Client: The target is the Transcriptional regulator TetR C-terminal Firmicutes type domain-containing protein from Virgibacillus dokdonensis.

Target sequence: MIEELIQDVISNLIHSFRAPYHNKETFILEEMKASTIKIFDHVARFSEFYPTIIHHESIMPGFQTKLCNVIKELALKDLQGAEENHTINKDLQASYQSYALLGMIIEWVKSDFKYSTKYMAEQLIYILSCKPISKVYQTSFTTETEQA

Starting minibinder sequence: DVRRLASRVARAQAAFEGADNLDDLEELLEEAVQAYREARREHDRAERRARRDDDDDDDEDEEEIEQYYRLIIAALPLIIKILVRIEEIEQRNQ

Co-folded model of the target and the binder:
């Protein structure tokens, strides 16, 4: 019963995530923002379910792991559609994004949904997209030679 | 239909308030899980129906989808509350 229930919940979540992705080739920031809003909206609409699961780990064993894996698979599909392949390992990027989303969901739930769904989605997108990546920032003044 | 399923969920929610023993909670759990699964099936059918009828205005399809989705939202937390209370009673007996 419990394992089947977990699978049913995960399947429902997958359907919620897929509805906005009819155009797979062009993921613009605005389209990703809409999909991310749907993820946080889903969590908010199940606001009595998620806190209970997080507080009572034994009720649905492995749910957080399964949720993270589903998010990773969805992110991986999005990255394959992006086509821009550099030195970034797509599997590692999808894994990073899935844990980031899960962590933000957990913290948001623990805060009793302090922020709006829109704000949560915007913050996640900004964090993942708006990195302060400049040129390699090296300070030779902090090299290992000073540790003696 | 939606009304019959909503009535089942509401009755289960009301019965949960007074359920204080494992036999009642386990029976209620089965009823709540059955209602959840039916709501999920009907929600999925409504979504498939809306996709096949691409000529429709989506307002009526979206309303049906939302009605069954609200039943999922109501039933799933009930199931979890039942499971928590079962666990609490079982721990008290150990």

Consultant: All the structures and effects we discuss are computational predictions of the binding interface, not measurements.

Client: What does L76I do, in the binder's third helix?

Consultant: Predicted binding is essentially unchanged, so Leu76 stays. Leucine lies against the target's Val9, Phe46 and Phe49, while isoleucine trades Phe46 for Leu5. This hydrophobic patch seems to accept either shape.

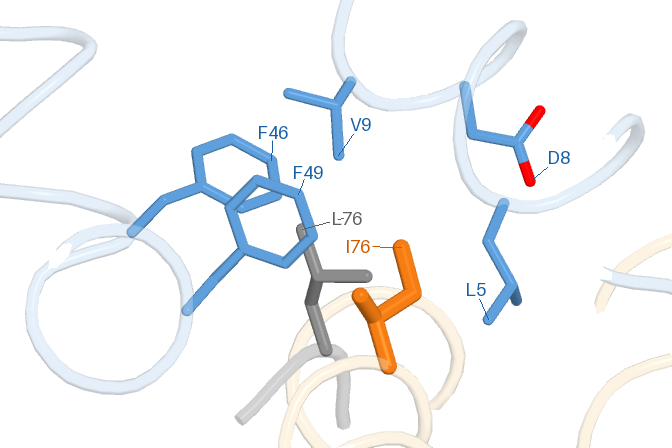
L76I near the target's Leu5, Val9, Phe46 and Phe49, with the old side chain gray, the new one orange and target residues blue. Dashes in these pictures mark polar contacts in a single prediction; the text goes by what most predictions agree on, which may be fewer bonds.

Client: What about Y36R together with I73V?

Consultant: The pair is expected to reduce affinity and is dropped. In the parent sequence, Tyr36 on the second helix rests on the target's Leu5 and Asp8 and hydrogen-bonds to the Val9 backbone, while Ile73 meets the target's Arg45 and Phe46. The variant has no reliable placement on the target, and this comparison alone cannot separate the two mutations.

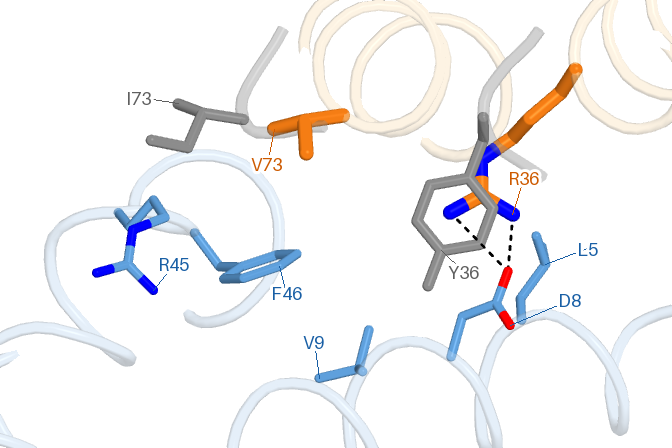
Y36R and I73V with the target's Leu5, Asp8, Val9, Arg45 and Phe46.

Client: And E87W, further along the third helix?

Consultant: That is a large predicted loss, so Glu87 remains. The glutamate hydrogen-bonds to the target's Ser58 and lies against Ile59. With tryptophan, the complex cannot be modelled with confidence. A bulky ring may be a poor substitute for a flexible hydrogen-bond acceptor here.

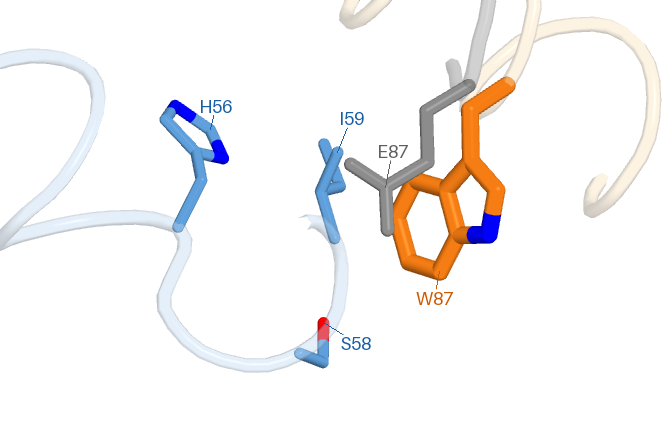
E87W beside the target's His56, Ser58 and Ile59.

Client: How does Y69L combined with L83R fare?

Consultant: It is strongly disfavored by the calculation, and neither mutation is kept. The binder's Tyr69 hydrogen-bonds to the target's His42 and leans on Arg45 and Phe46, while its Leu83 touches the target's Ile2 and Ile59. No dependable bound arrangement emerges for the variant. A charge between two isoleucines could be costly, but either mutation might be responsible.

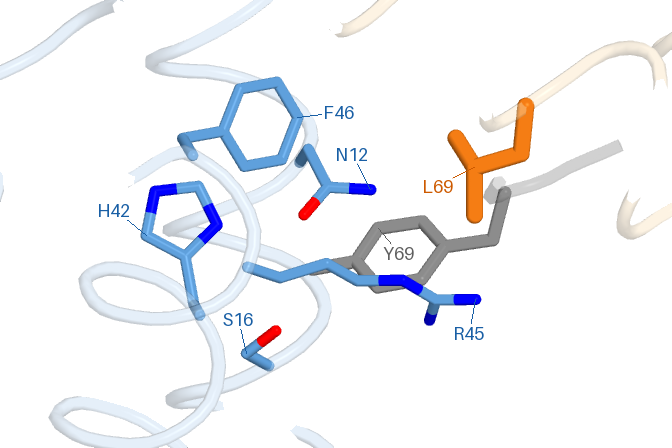
Y69L with the target's Asn12, Ser16, His42, Arg45 and Phe46.

Client: What happens with I73V alone?

Consultant: Computed affinity hardly moves, and the parent sequence stands. Valine reaches the target's Arg45 and Phe46 just as isoleucine does. That suggests the earlier pair's predicted loss comes from replacing the binder's Tyr36, or from the combination.

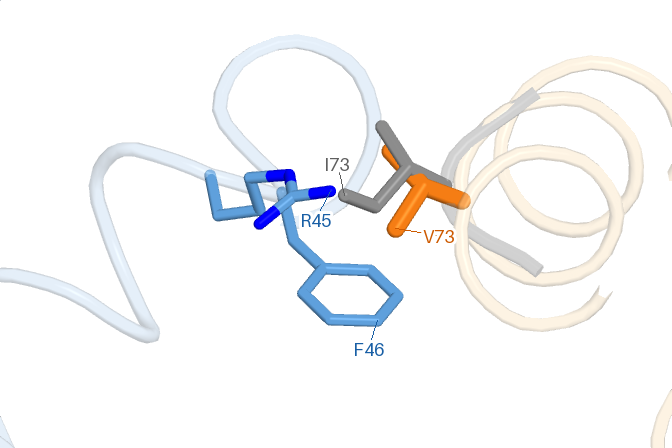
I73V next to the target's Arg45 and Phe46.

Client: How about I80L?

Consultant: Predicted binding is weaker, so it is set aside. The binder's Ile80, on the third helix, sits among the target's Phe49, Thr52, Ile53, Ile59 and Met60. Leucine retains these neighbors apart from Ile59. The two side chains are the same size, so the position of the branch probably matters.

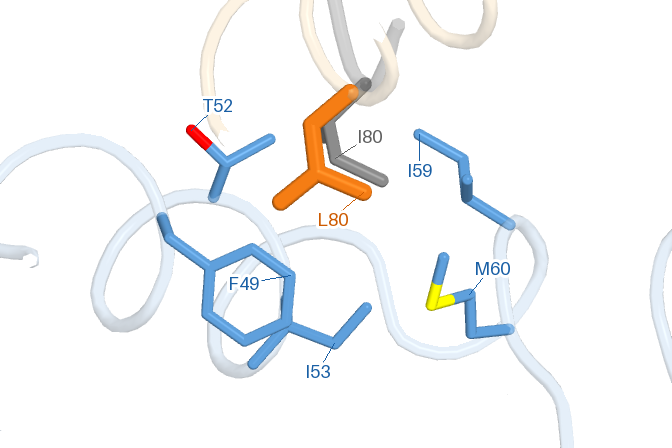
I80L among the target's Phe49, Thr52, Ile53, Ile59 and Met60.

Client: And V84S, one helical turn along?

Consultant: It is computed to be unfavorable and is not adopted. Valine contacts the target's His56 and Ile59, whereas serine only grazes Ile59. A polar hydroxyl may be a poor replacement for nonpolar surface here.

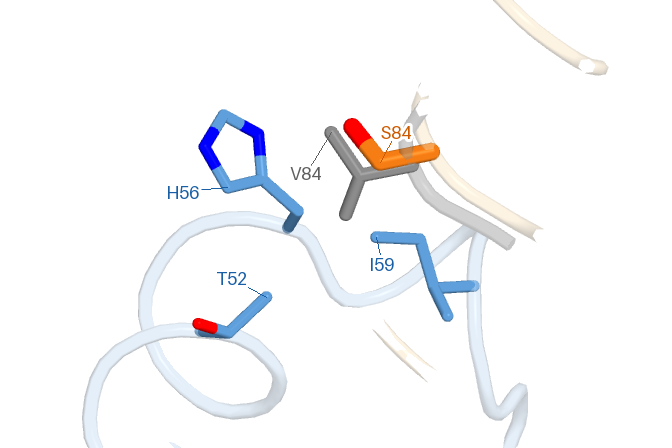
V84S near the target's Thr52, His56 and Ile59.

Client: What does E66G do?

Consultant: It is expected to reduce affinity, so Glu66 stays. This third-helix glutamate forms a salt bridge with the target's Arg45, and the glycine variant's position on the target is uncertain. Glycine removes the charge and may also loosen the helix.

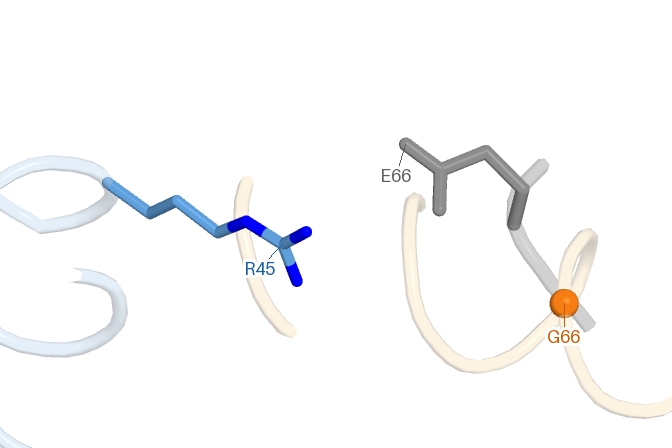
E66G opposite the target's Arg45.

Client: What about Y69Q with P77G?

Consultant: Together they give a predicted gain, and this variant becomes the parent sequence. Gln69 hydrogen-bonds to the target's Arg45, replacing tyrosine's bond to His42 and its contacts with Arg45 and Phe46. Pro77 rests against the target's Glu48 and Phe49, whereas Gly77 only brushes Glu48.

Elsewhere, the binder's Tyr36 gains a hydrogen bond to the target's Asp8, although the binder's Arg40, Ile72 and Ile80 give up some contact. Removing a proline might relax the third helix, but neither mutation can be credited individually.

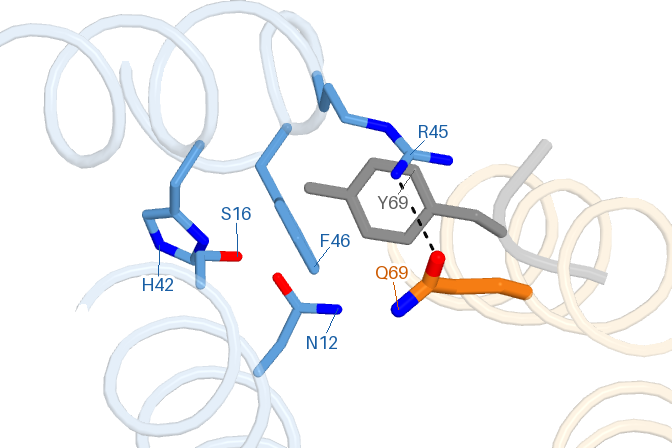
Y69Q with the target's Asn12, Ser16, His42, Arg45 and Phe46.

Client: Does Q69F change anything?

Consultant: The calculation shows no real preference, so Gln69 is retained. Phenylalanine gives up the hydrogen bond to the target's Arg45 and instead lies against Asn12, Arg45 and Phe46. Polar bonding and aromatic contact appear roughly interchangeable here.

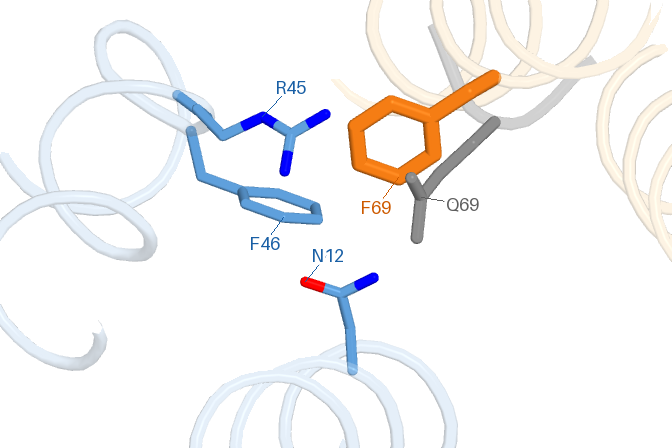
Q69F beside the target's Asn12, Arg45 and Phe46.

Client: And E88D, on the third helix?

Consultant: It is computed to be neutral, and Glu88 stays. Both acids make only glancing contact with the target's His56, so shortening the side chain changes little.

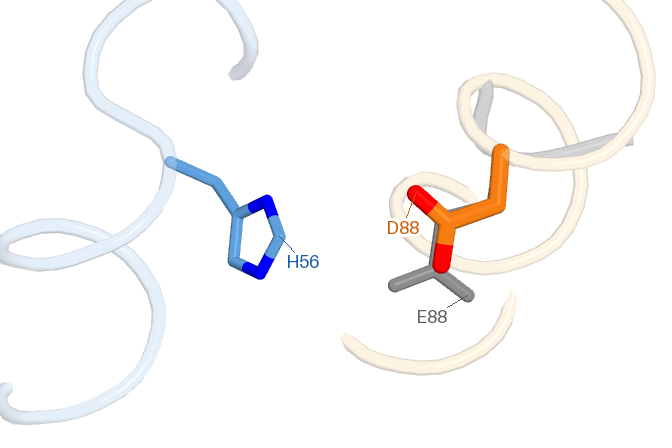
E88D near the target's His56.

Client: How does V84A fare?

Consultant: It is expected to enhance affinity and joins the parent sequence. Valine at this stage touches the target's Thr52, His56 and Ile59, while alanine touches only His56. The binder's Glu87 loses contact with Ile59, but its Glu88 gains a hydrogen bond to His56. The smaller nonpolar group may let the helix settle into a better position against that target loop.

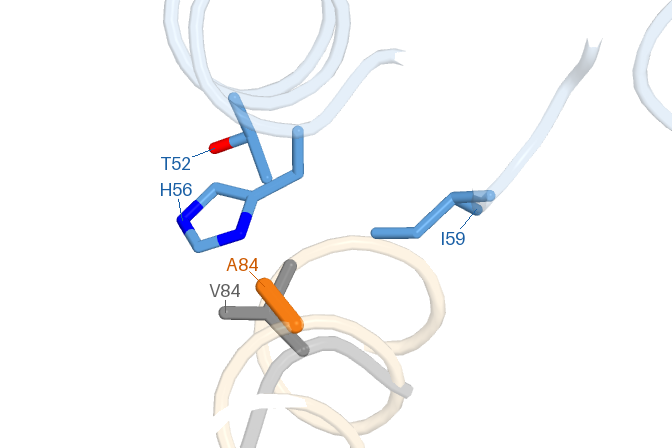
V84A with the target's Thr52, His56 and Ile59.

Client: What about A84S from there?

Consultant: Predicted binding is much weaker, so Ala84 stays. Serine keeps the contact with the target's His56 and adds a hydrogen bond to it, but the binder's Glu88 loses its own bond to that histidine. The exchange may be a poor one. Since serine is also disfavored against valine, smallness alone seems insufficient, and a nonpolar group appears preferable.

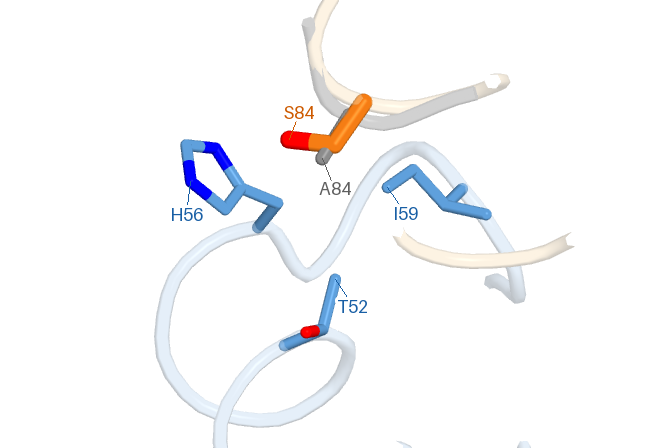
A84S with the target's Thr52, His56 and Ile59.

Client: And E66R together with A84L?

Consultant: The result is a large predicted loss, and both are discarded. Arg66 has no consistent target partner, so the salt bridge to the target's Arg45 disappears. Leu84 reaches the target's Thr52 and Ile59 as well as His56, but the binder's Glu88 again loses its hydrogen bond. Charge repulsion and crowding are both plausible, and their shares cannot be separated.

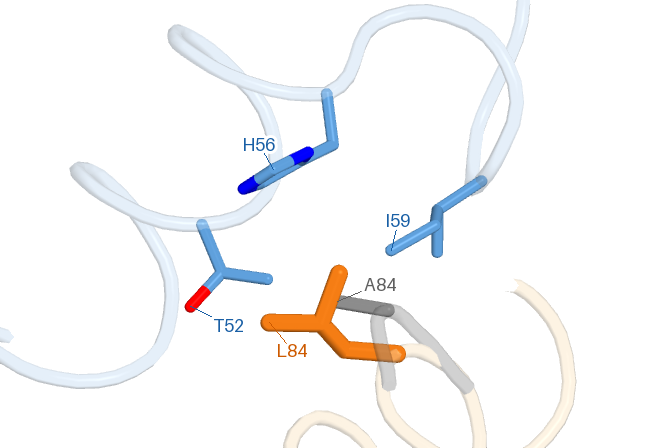
A84L with the target's Thr52, His56 and Ile59.

Client: What does R37H do, on the second helix?

Consultant: Predicted affinity is about level, so Arg37 remains. Its salt bridge with the target's Glu4 becomes a hydrogen bond from histidine. Either polar partner seems adequate for that acid.

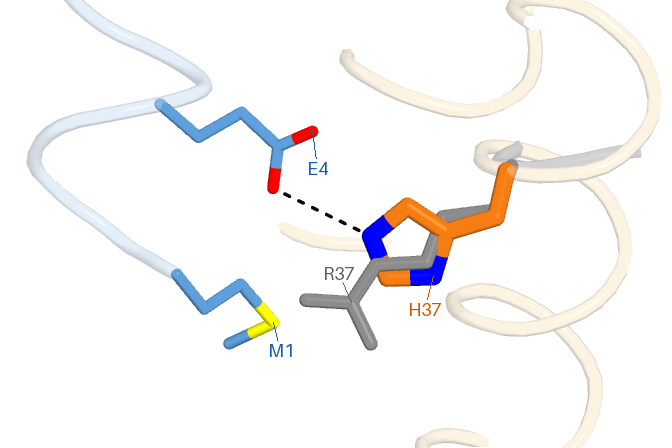
R37H near the target's Met1 and Glu4.

Client: How about I80V?

Consultant: It is favored by the calculation and enters the parent sequence. Isoleucine now contacts the target's Phe49, Thr52 and Ile53, and valine keeps that same set, so the contacts alone do not explain the gain. Given leucine's predicted loss, this site may prefer a compact side chain that branches close to the backbone.

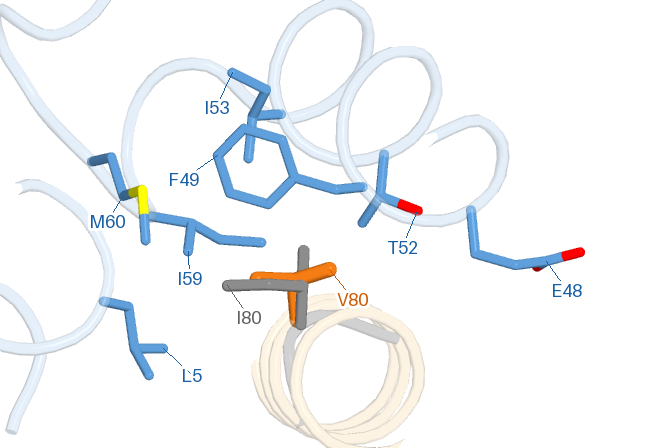
I80V with nearby target residues, including Phe49, Thr52 and Ile53.

Client: And Q13R, on the first helix?

Consultant: There is no appreciable predicted change, so Gln13 is kept. Glutamine has no regular contact with the target, whereas arginine forms a salt bridge with the target's Glu48. The cost of removing water and restraining a long side chain may offset that attraction.

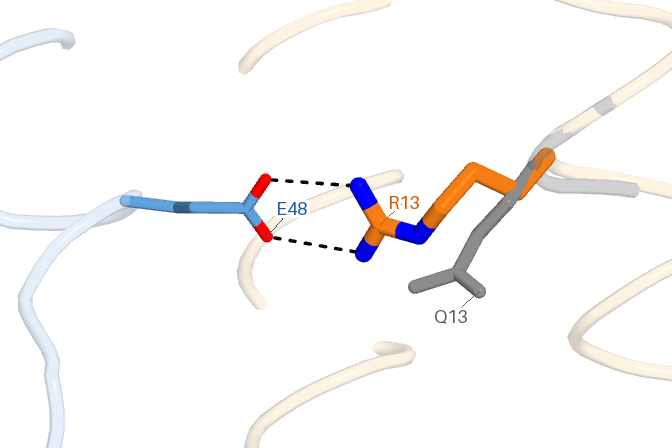
Q13R opposite the target's Glu48.

Client: What does I73V do in the present parent sequence?

Consultant: Once again it is computed to make little difference, and Ile73 stays. Both side chains meet the target's Arg45 and Phe46, so isoleucine's extra carbon appears dispensable.

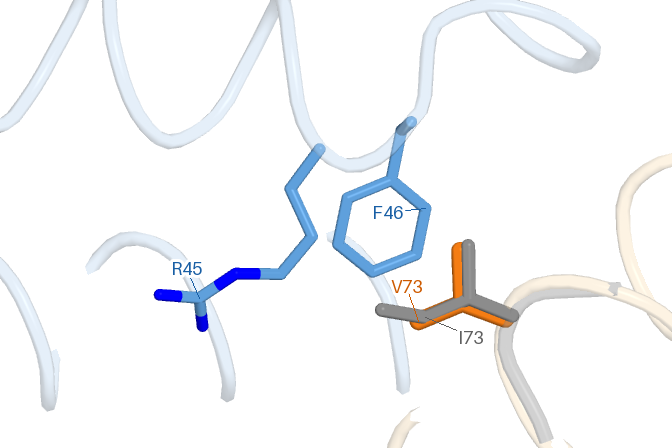
I73V beside the target's Arg45 and Phe46.

Client: Which design comes out best overall?

Consultant: The one carrying Y69Q, P77G, I80V and V84A. Its predicted binding is much stronger than that of the starting design, and its interface is modelled with confidence.

Its sequence is: DVRRLASRVARAQAAFEGADNLDDLEELLEEAVQAYREARREHDRAERRARRDDDDDDDEDEEEIEQYQRLIIAALGLIVKILARIEEIEQRNQ

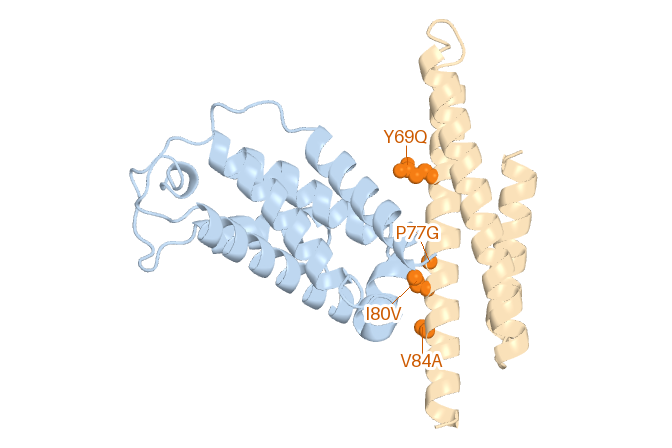
The whole final complex, with the target pale blue, the binder pale orange and side chains that differ from the start as orange spheres.

Client: What does this target want from a binder?

Consultant: The predictions favor a nonpolar face on the binder's third helix. Isoleucine or valine at 73 covers the target's Arg45 and Phe46, and leucine or isoleucine at 76 meets its Val9 and Phe49. Valine is preferred at 80, against the target's Phe49, Thr52 and Ile53, and alanine at 84, against its His56. The binder's Ile79 and Leu83 extend this face to the target's Leu5 and Ile59.

Around it, the modelled interface pairs the binder's Glu66 with the target's Arg45, Lys81 with Glu48, Glu87 with Ser58, and Glu88 with His56. On the second helix, the binder's Tyr36 and Arg40 engage the target's Asp8, and arginine or histidine at 37 serves its Glu4. Position 69 accepts glutamine or phenylalanine, and the Gln69 and Gly77 pair is favored over the original tyrosine and proline.

The calculations argue against glycine at 66, leucine at 80, serine at 84 and tryptophan at 87. Arginine at 36, 66 or 83 and leucine at 69 or 84 are suspect, though seen only in paired mutations. Overall, the predictions favor compact nonpolar side chains at 80 and 84, with the surrounding polar partners preserved.